Interviewer: The target is a putative Se/S carrier protein-like domain-containing protein from Clostridia.

Target sequence: MRKKERKAVITFQNTTSAMAMEKLCKEKGISGRIIPVPRCITAGCGLAWSANPEVRFELENFMEENHIGYDQIYEIEI

Starting antibody Fv, with each chain numbered sequentially: VH: QVQLQQSGPELVRPGASVKMSCKASGYTFTLYSMHWVKQRPGQALEWIGMIYAGNDKTTLNQKFRGKATLNVDKSSNTAYMQLSSLTSEDSAVYYCARLRHPEAYWGQGTTLTVSS VL: DIQMTQSPASLSASVGETVTITCRASENINDRLTWYQQKQGKSPQLLVYNADSLAEGVPSRFSGSGSGTQFSLKINSLQPEDFGGYFCQHRHNLQRTFGGGTKLEVK

Modelled complex:
């Protein structure tokens, strides 16, 4: 059984936005990764960005400044 | 010392256009968005939109589509806003701002008066 | 578009009193609410971000609270420099909307 951790989970309205997040985070050295949307969340596409909760605020700034559209931002155990 | 220095007051006739500027210093201009905010006398603040200086992408409040156009000049670290088809409803103070929490920096405002 | 309803529009209080200003969002914005102070004739200044985090240099008599659609700014033991305008703003999904503002005046 996998050990669950508290993560910041960002959902997107479409796959294009999720892929833009991954591309830009890799280019800028921002930690995190694409995951399947957790079952407890209903979202517009099946992909989400998972990151350390401690960097959530900087990640929100990053998305706004880079015009990465998103659906919602959660802090949940996964 | 982040500073946002805005251009001086403007007095214009209805139907005209105006372009105002916001010169940034004290930070790497291309790493941040510049926001624009309208405030009529005694009224609430209205967010107009933002432009990311790194790639020139803009997001506008739908209310200001067709009214406001945002641009940047990276070589001079200056953001611009053009307002078109001016009416008396456009008379206001306009602020530029760098809003990247936990920090917020505001220009001093540009007063626009639209008068016939 | 998310609407922000701020209340009251105007508030009179004396130095030393405690006041509360509220904002209601038309949709869930989680904790993505910001409070600004604006003194007459001046640019806005950041007070609170992410609903309850005090900006640098802001006195501890200010506190923000709330999540979802209901938010409050509380000012304990008002000081003379606290009178002026207060605005809430959401920052949700590449948009920002200000509330209508609250004018805090000395009684």
């Amino acid at each position: 059984m996998r050990k669950k951790e508290r993560k910041a989970v960002i959902t997107f309205q479409n796959t294009t936005s999720a892929m833009a997040m991954e591309k830009l985070c890799k280019e800028k050295g921002i930690s995190g990764r694409i995951i399947p949307v957790p079952r407890c969340i209903t979202a517009g596409c099946g992909l989400a960005w998972s990151a350390n909760p401690e960097v959530r605020f900087e990640l929100e700034n990053f998305m706004e400044e880079n015009h990465i559209g998103y659906d919602q931002i959660y802090e949940i155990e996964i | 010392q982040v500073q946002l220095q805005q251009s001086g007051p403007e007095l214009v006739r209805p139907g005209a256009s105006v372009k105002m500027s916001c010169k940034a210093s004290g930070y790497t201009f291309t790493l941040y968005s510049m926001h624009w905010v309208k405030q009529r006398p005694g009224q609430a603040l209205e967010w107009i939109g933002m432009i990311y200086a790194g790639n020139d992408k803009t997001t506008l409040n739908q209310k200001f589509r067709g009214k406001a156009t945002l641009n940047v000049d990276k070589s001079s670290n200056t953001a611009y806003m053009q307002l078109s088809s001016l009416t008396s409803e456009d008379s206001a103070v306009y602020y530029c701002a760098r809003l990247r929490h936990p920090e917020a920096y505001w220009g001093q405002g540009t007063t626009l008066t639209v008068s016939s | 578009d998310i609407q922000m309803t701020q209340s009251p529009a105007s508030l009179s209080a004396s130095v030393g009193e405690t006041v509360t200003i509220t904002c209601r969002a038309s949709e869930n914005i989680n904790d993505r609410l910001t409070w600004y102070q604006q003194k007459q004739g001046k640019s806005p200044q950041l007070l609170v971000y992410n609903a309850d985090s005090l900006a640098e240099g802001v006195p501890s008599r200010f506190s923000g609270s709330g999540s979802g659609t209901q938010f409050s700014l509380k000012i304990n033991s008002l000081q003379p420099e606290d009178f002026g305008g207060y605005f809430c703003q959401h920052r949700h999904n590449l948009q920002r909307t200000f509330g209508g503002g609250t004018k805090l005046e000395v009684k």

Designer: Every structure and binding outcome here is a computer prediction, not a measurement.

Interviewer: The first variant is H:L31K, in the heavy chain's CDR-H1, where leucine grazes the target's E65. Is predicted binding increased, decreased or unchanged?

Designer: Increased, so it becomes the current lead. Lysine also only grazes E65, and H:R100 loses a salt bridge to the target's E58. A polar residue may suit this acidic neighborhood, but the contacts don't explain the gain.

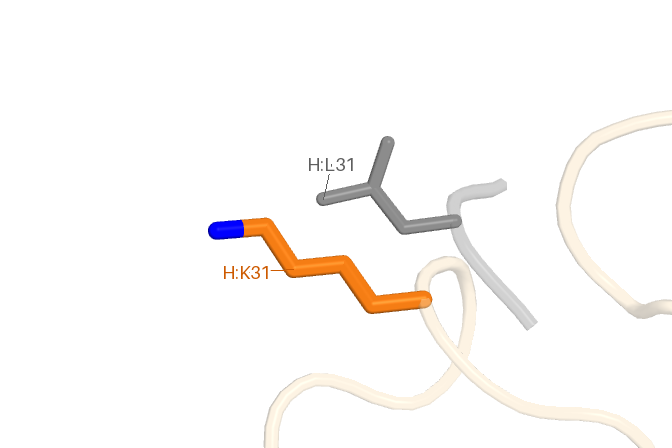
H:L31K, with no target residue near enough to draw; close-ups show old side chains in gray, new ones in orange and target residues in blue. Only one of the repeated predictions is pictured each time, with dashes for its possible hydrogen bonds; a bond that most other predictions lack is treated as absent in the text.

Interviewer: With unprefixed residues always meaning the target's, take H:H101S in CDR-H3. Histidine packs against F57, and its backbone hydrogen-bonds to N61. Is the modelled effect enhancing, neutral or detrimental?

Designer: Neutral, and the lead stays. Serine gives up F57 but keeps the backbone bond, so the ring seems dispensable.

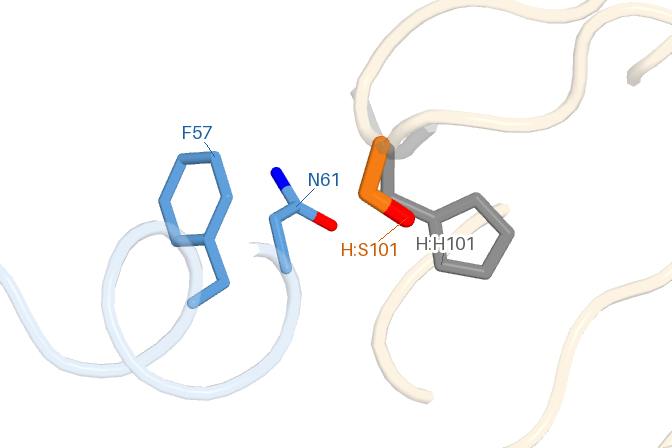
H:H101S with target F57 and N61.

Interviewer: H:S33, in CDR-H1, just brushes E65. Is H:S33R predicted to disrupt association?

Designer: Yes, severely. No reliable binding arrangement emerges. Arginine might seem a natural partner for glutamate, but there may be no room for it.

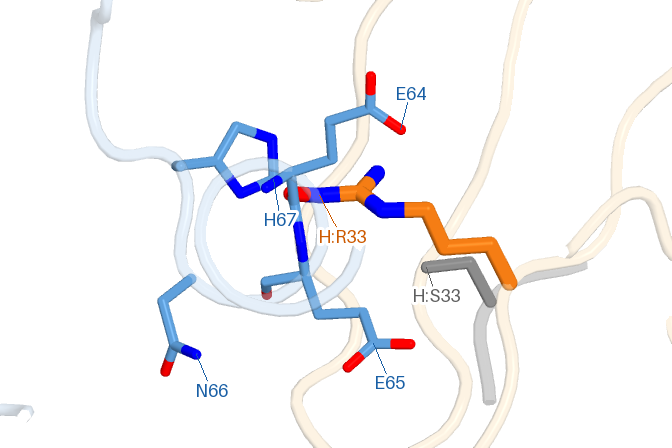
H:S33R with target E64, E65, N66 and H67.

Interviewer: In the light chain's CDR-L3, L:N93 packs against Y70 and hydrogen-bonds with it, backbone atoms included. What is the expected outcome of L:N93L?

Designer: Likely much impaired, and the model can't place the antibody with confidence. Leucine is similar in size but has no amide, which suggests that polar pairing with Y70's backbone matters.

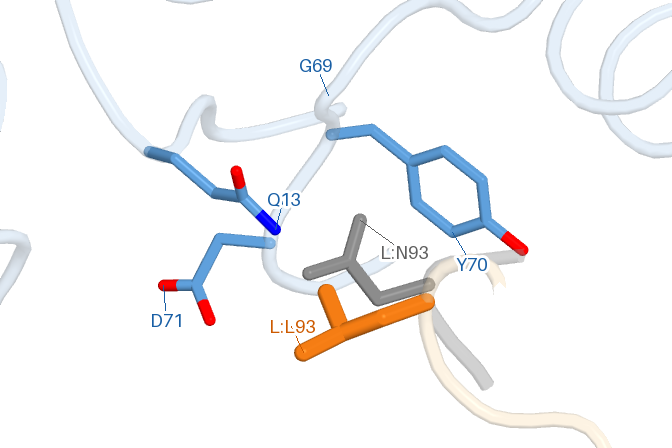
L:N93L with target Q13, G69, Y70 and D71.

Interviewer: L:N30, in CDR-L1, hydrogen-bonds to Q72 and the backbone of I73. Is L:N30S predicted to bind less well than the current lead?

Designer: No, about as well, so asparagine stays. Serine only skims R56 and I73, and CDR-H3 loses its packing on F57. New backbone bonds from H:T58 and H:T59 to H67 may compensate.

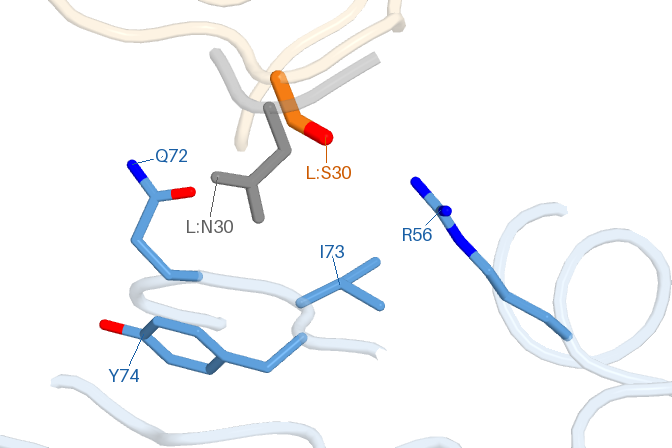
L:N30S with target R56, Q72, I73 and Y74.

Interviewer: H:R100, in CDR-H3, rests against N61 and E65 and forms a salt bridge with the latter. How does H:R100Q change predicted binding?

Designer: It decreases sharply, leaving no trustworthy pose. Glutamine is shorter and neutral, so losing the charge pairing with this acidic helix is a likely cause.

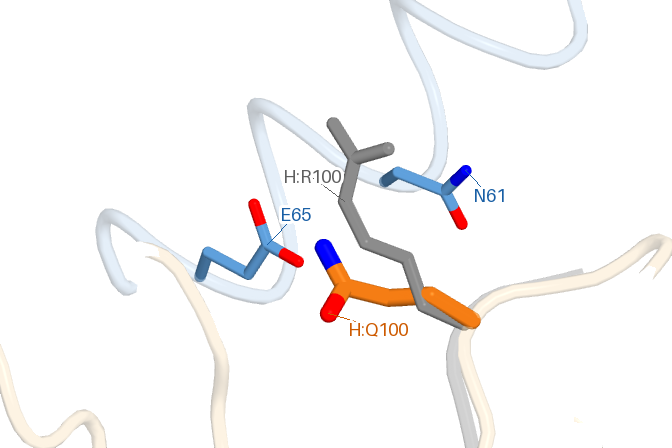
H:R100Q, overlaid on the earlier design's pose, with target N61 and E65.

Interviewer: H:S33Y returns to the serine at the edge of E65. How would you classify its effect on predicted affinity?

Designer: Detrimental, though less so than arginine, and again the placement is uncertain. Two bulky residues with different chemistry both lose ground, which points to limited space.

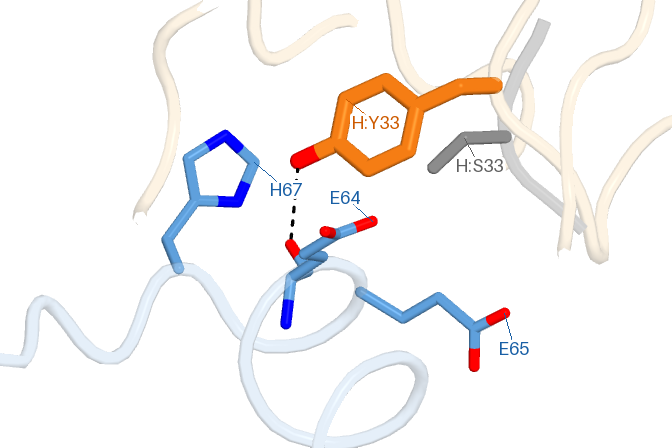
H:S33Y with target E64, E65 and H67.

Interviewer: L:Y49 is a framework residue lying against F57. Does L:Y49L disrupt the modelled association?

Designer: No, it promotes it, and this becomes the current lead. Leucine has no consistent target contact in this variant, while H:T58 gains a backbone bond to H67. A smaller side chain may let the antibody settle differently, though that is inference.

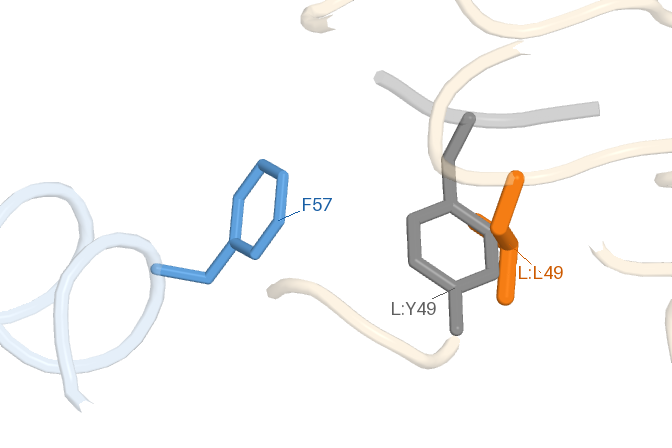
L:Y49L with target F57.

Interviewer: What do you expect from H:K31H, replacing the lysine that grazes E65?

Designer: Binding is likely comparable, so lysine stays. Histidine grazes E65 too. Elsewhere, L:N30 gains packing on Y74 and L:R91 loses its salt bridge to E64. Since histidine is mostly neutral, a full positive charge seems unnecessary here.

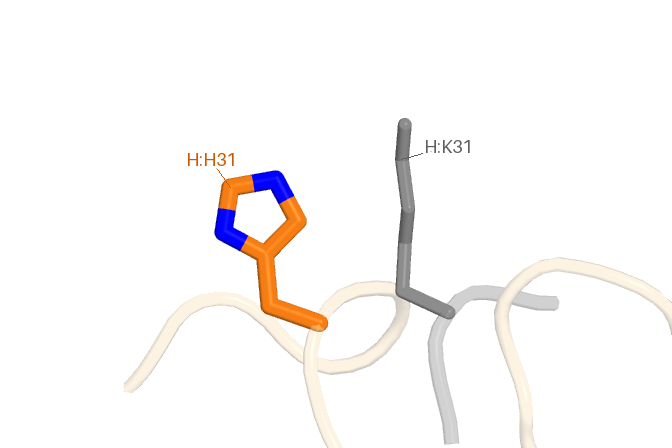
H:K31H, with no target residue within drawing range.

Interviewer: L:L94, in CDR-L3, packs against E64, H67, I68 and G69. Does L:L94G bind less well in the prediction?

Designer: No, far better, and it becomes the current lead. Glycine hardly reaches E64, but L:H92 gains a hydrogen bond to Y70's backbone, L:R32 packs on Y70, and L:N30 on Y74. The H:T58 bond goes. Removing bulk or freeing the backbone probably lets the light chain fit better.

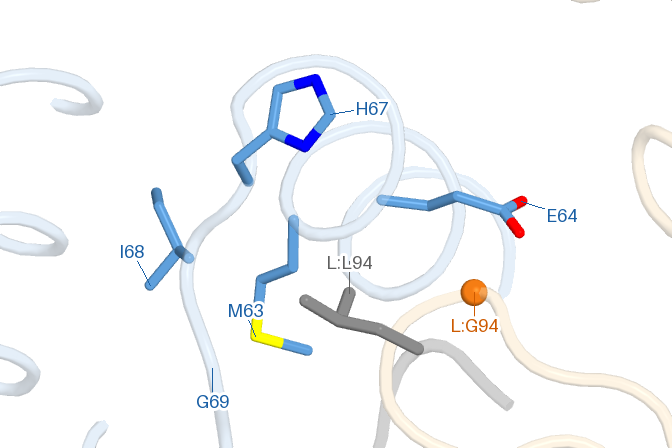
L:L94G with target M63, E64, H67, I68 and G69.

Interviewer: H:L99, in CDR-H3, makes only glancing contact with E64. Does H:L99V raise predicted binding, lower it or leave it unchanged?

Designer: It lowers it greatly. Valine has no lasting target contact, and L:H92 loses its packing on D71. Those small changes hardly explain the drop; perhaps leucine supports the loop's shape.

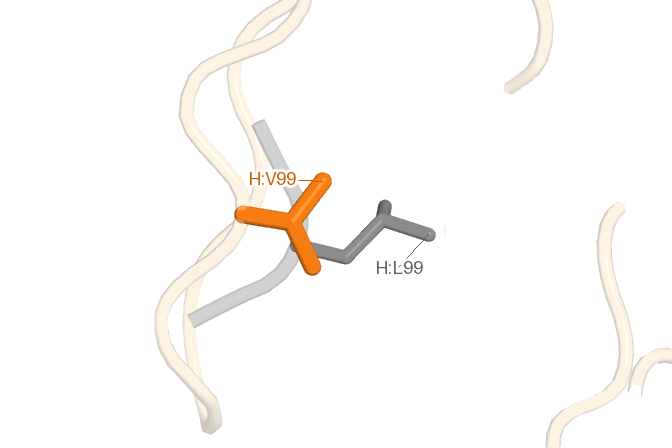
H:L99V, with no target residue close enough to show.

Interviewer: H:P102, in the same loop, sits against F57. Is H:P102V expected to be enhancing, neutral or detrimental?

Designer: Strongly detrimental. Valine doesn't hold the F57 contact, L:N30 loses Q72 and Y74, and L:R32 ends up near the similarly charged R56. Proline's ring may both fit F57 and fix the loop's geometry.

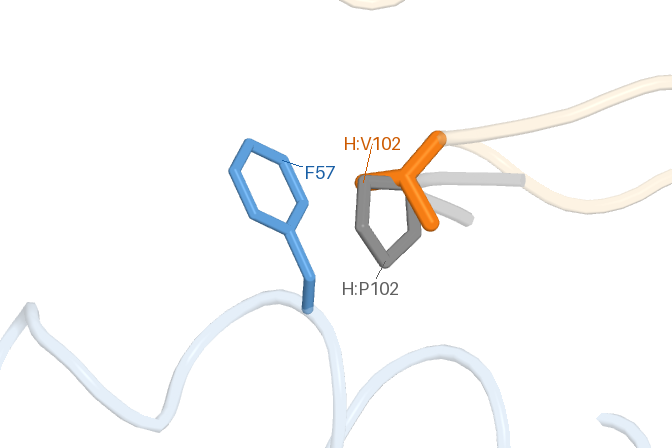
H:P102V with target F57.

Interviewer: In the current lead, L:N30 hydrogen-bonds to Q72 and I73's backbone and packs on Y74. Would L:N30Y disrupt association in the model?

Designer: Yes, badly. Tyrosine merely packs on Q72, and L:N28, L:R32 and L:H92 each lose a contact with the same strand. Serine was tolerated in an earlier lead without those hydrogen bonds, so bulk is the likelier problem.

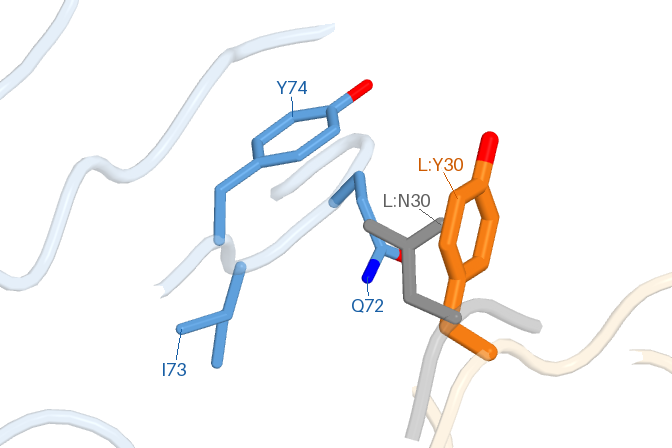
L:N30Y with target Q72, I73 and Y74.

Interviewer: What is the expected result of H:P102G, at the proline against F57?

Designer: Binding is likely far weaker, with no dependable pose. Glycine removes both the packing surface and the backbone restraint, and either loss could matter.

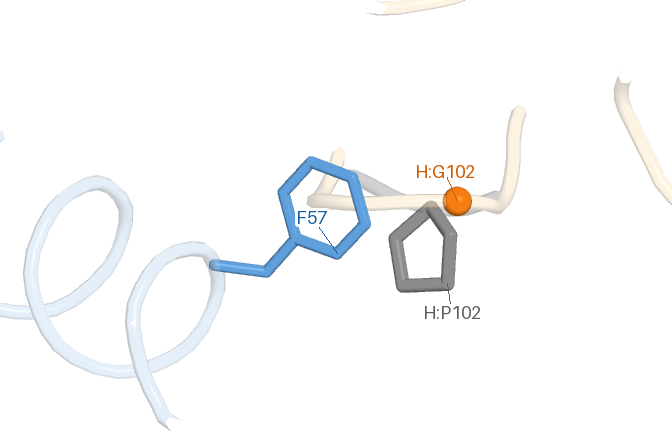
H:P102G, superimposed on the earlier design's pose, with target F57.

Interviewer: L:N30H puts histidine in place of the asparagine touching Q72, I73 and Y74. Is it predicted to bind less well?

Designer: Yes, much less well. It packs on Q72 and Y74 without either hydrogen bond, and L:H92 loses D71. Even a smaller polar ring seems to fit poorly against this strand.

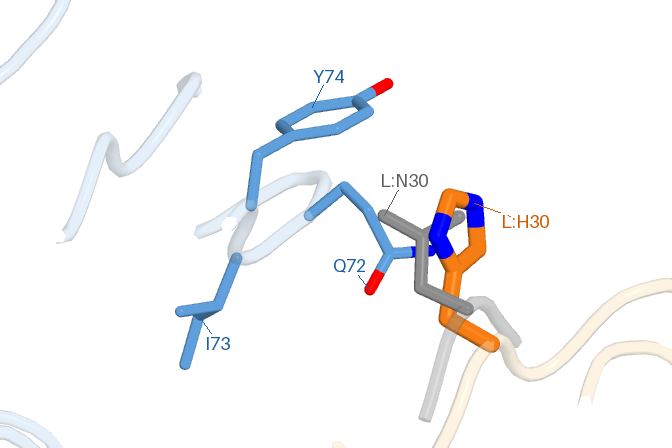
L:N30H with target Q72, I73 and Y74.

Interviewer: H:P102D swaps the proline on F57 for aspartate. Which way does computed binding move?

Designer: Steeply down. The F57 packing goes, aspartate lies near the negative E58, and several CDR-L1 contacts are lost. Repulsion may contribute, but valine and glycine also fare badly, so losing proline looks like the shared cause.

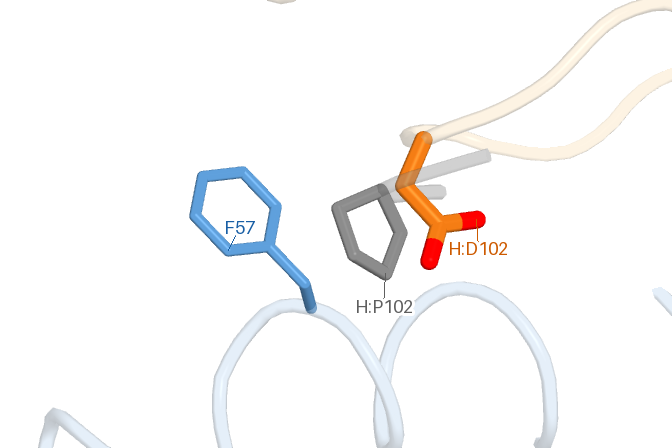
H:P102D with target F57.

Interviewer: H:Y52, in CDR-H2, packs against E65. What effect does H:Y52F have on modelled affinity?

Designer: It is neutral, and tyrosine stays. Phenylalanine packs on E65 too, so the ring appears sufficient without the hydroxyl.

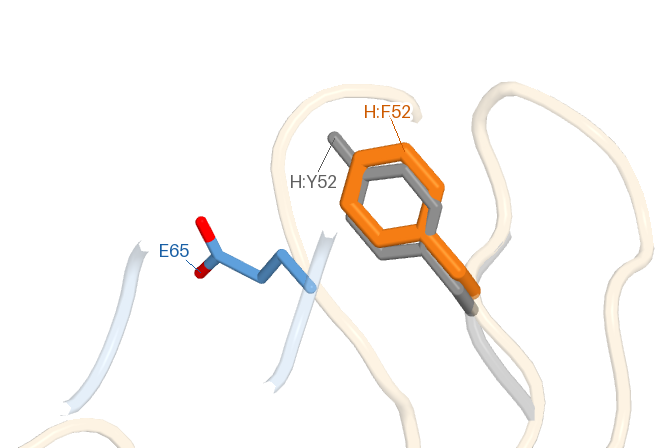
H:Y52F with target E65.

Interviewer: L:H92, in CDR-L3, hydrogen-bonds to Y70's backbone and packs on Y70 and D71. Is L:H92R predicted to disrupt association?

Designer: Yes, it weakens it, so histidine stays. Arginine only skims Y70, D71 and Q72, forming no salt bridge with the aspartate. A compact hydrogen-bonding ring seems to suit this spot better than a long charged chain.

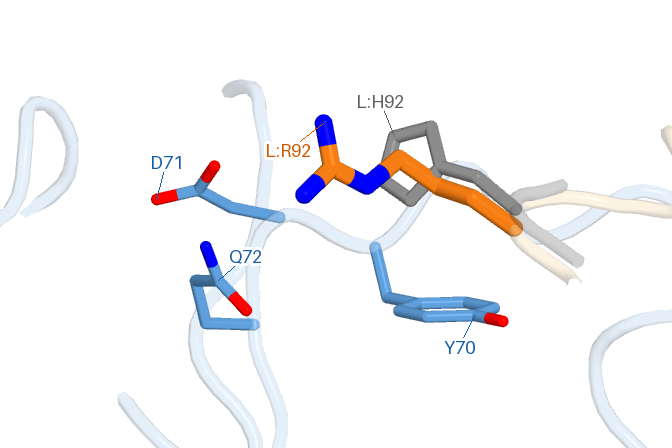
L:H92R with target Y70, D71 and Q72.

Interviewer: Which design comes out best overall?

Designer: The one carrying H:L31K, L:Y49L and L:L94G. It is predicted to bind far better than the start, with a confidently modelled interface in which L:L49 does pack on F57.

Its sequence is: VH: QVQLQQSGPELVRPGASVKMSCKASGYTFTKYSMHWVKQRPGQALEWIGMIYAGNDKTTLNQKFRGKATLNVDKSSNTAYMQLSSLTSEDSAVYYCARLRHPEAYWGQGTTLTVSS VL: DIQMTQSPASLSASVGETVTITCRASENINDRLTWYQQKQGKSPQLLVLNADSLAEGVPSRFSGSGSGTQFSLKINSLQPEDFGGYFCQHRHNGQRTFGGGTKLEVK

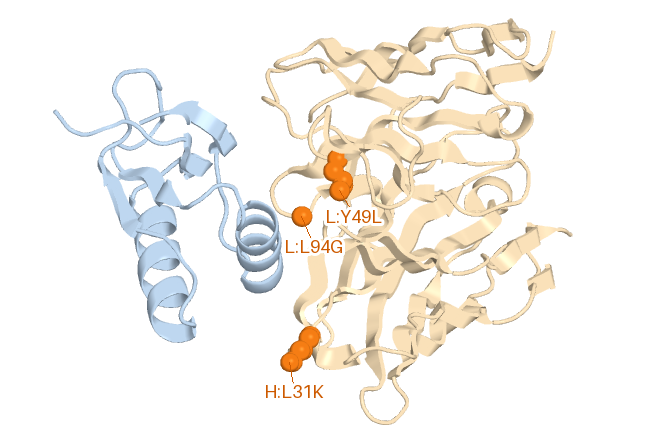
The whole final complex, with the target in pale blue, the binder in pale orange and the substituted positions as orange spheres.

Interviewer: What does this target want from a binder?

Designer: Along its acidic helix, the predictions favor well-placed positive charges: H:R100 at E65, L:R91 at E60 and E64, and L:R96 at E64, though only H:R100 is tested by substitution. They favor proline at H:102 against F57, leucine at H:99, and are content with either tyrosine or phenylalanine at H:52.

Along the loop and strand from G69 to Y74, they favor compact polar residues that can hydrogen-bond to the target's backbone, namely L:N93, L:H92 and L:N30. They also favor less bulk in places, with glycine at L:94 and leucine at L:49, and lysine or histidine at H:31.

They argue against large side chains at H:33, rings at L:30, leucine at L:93 and replacing the proline. Nor is arginine rewarded simply for being near an acidic residue, as H:S33R and L:H92R suggest.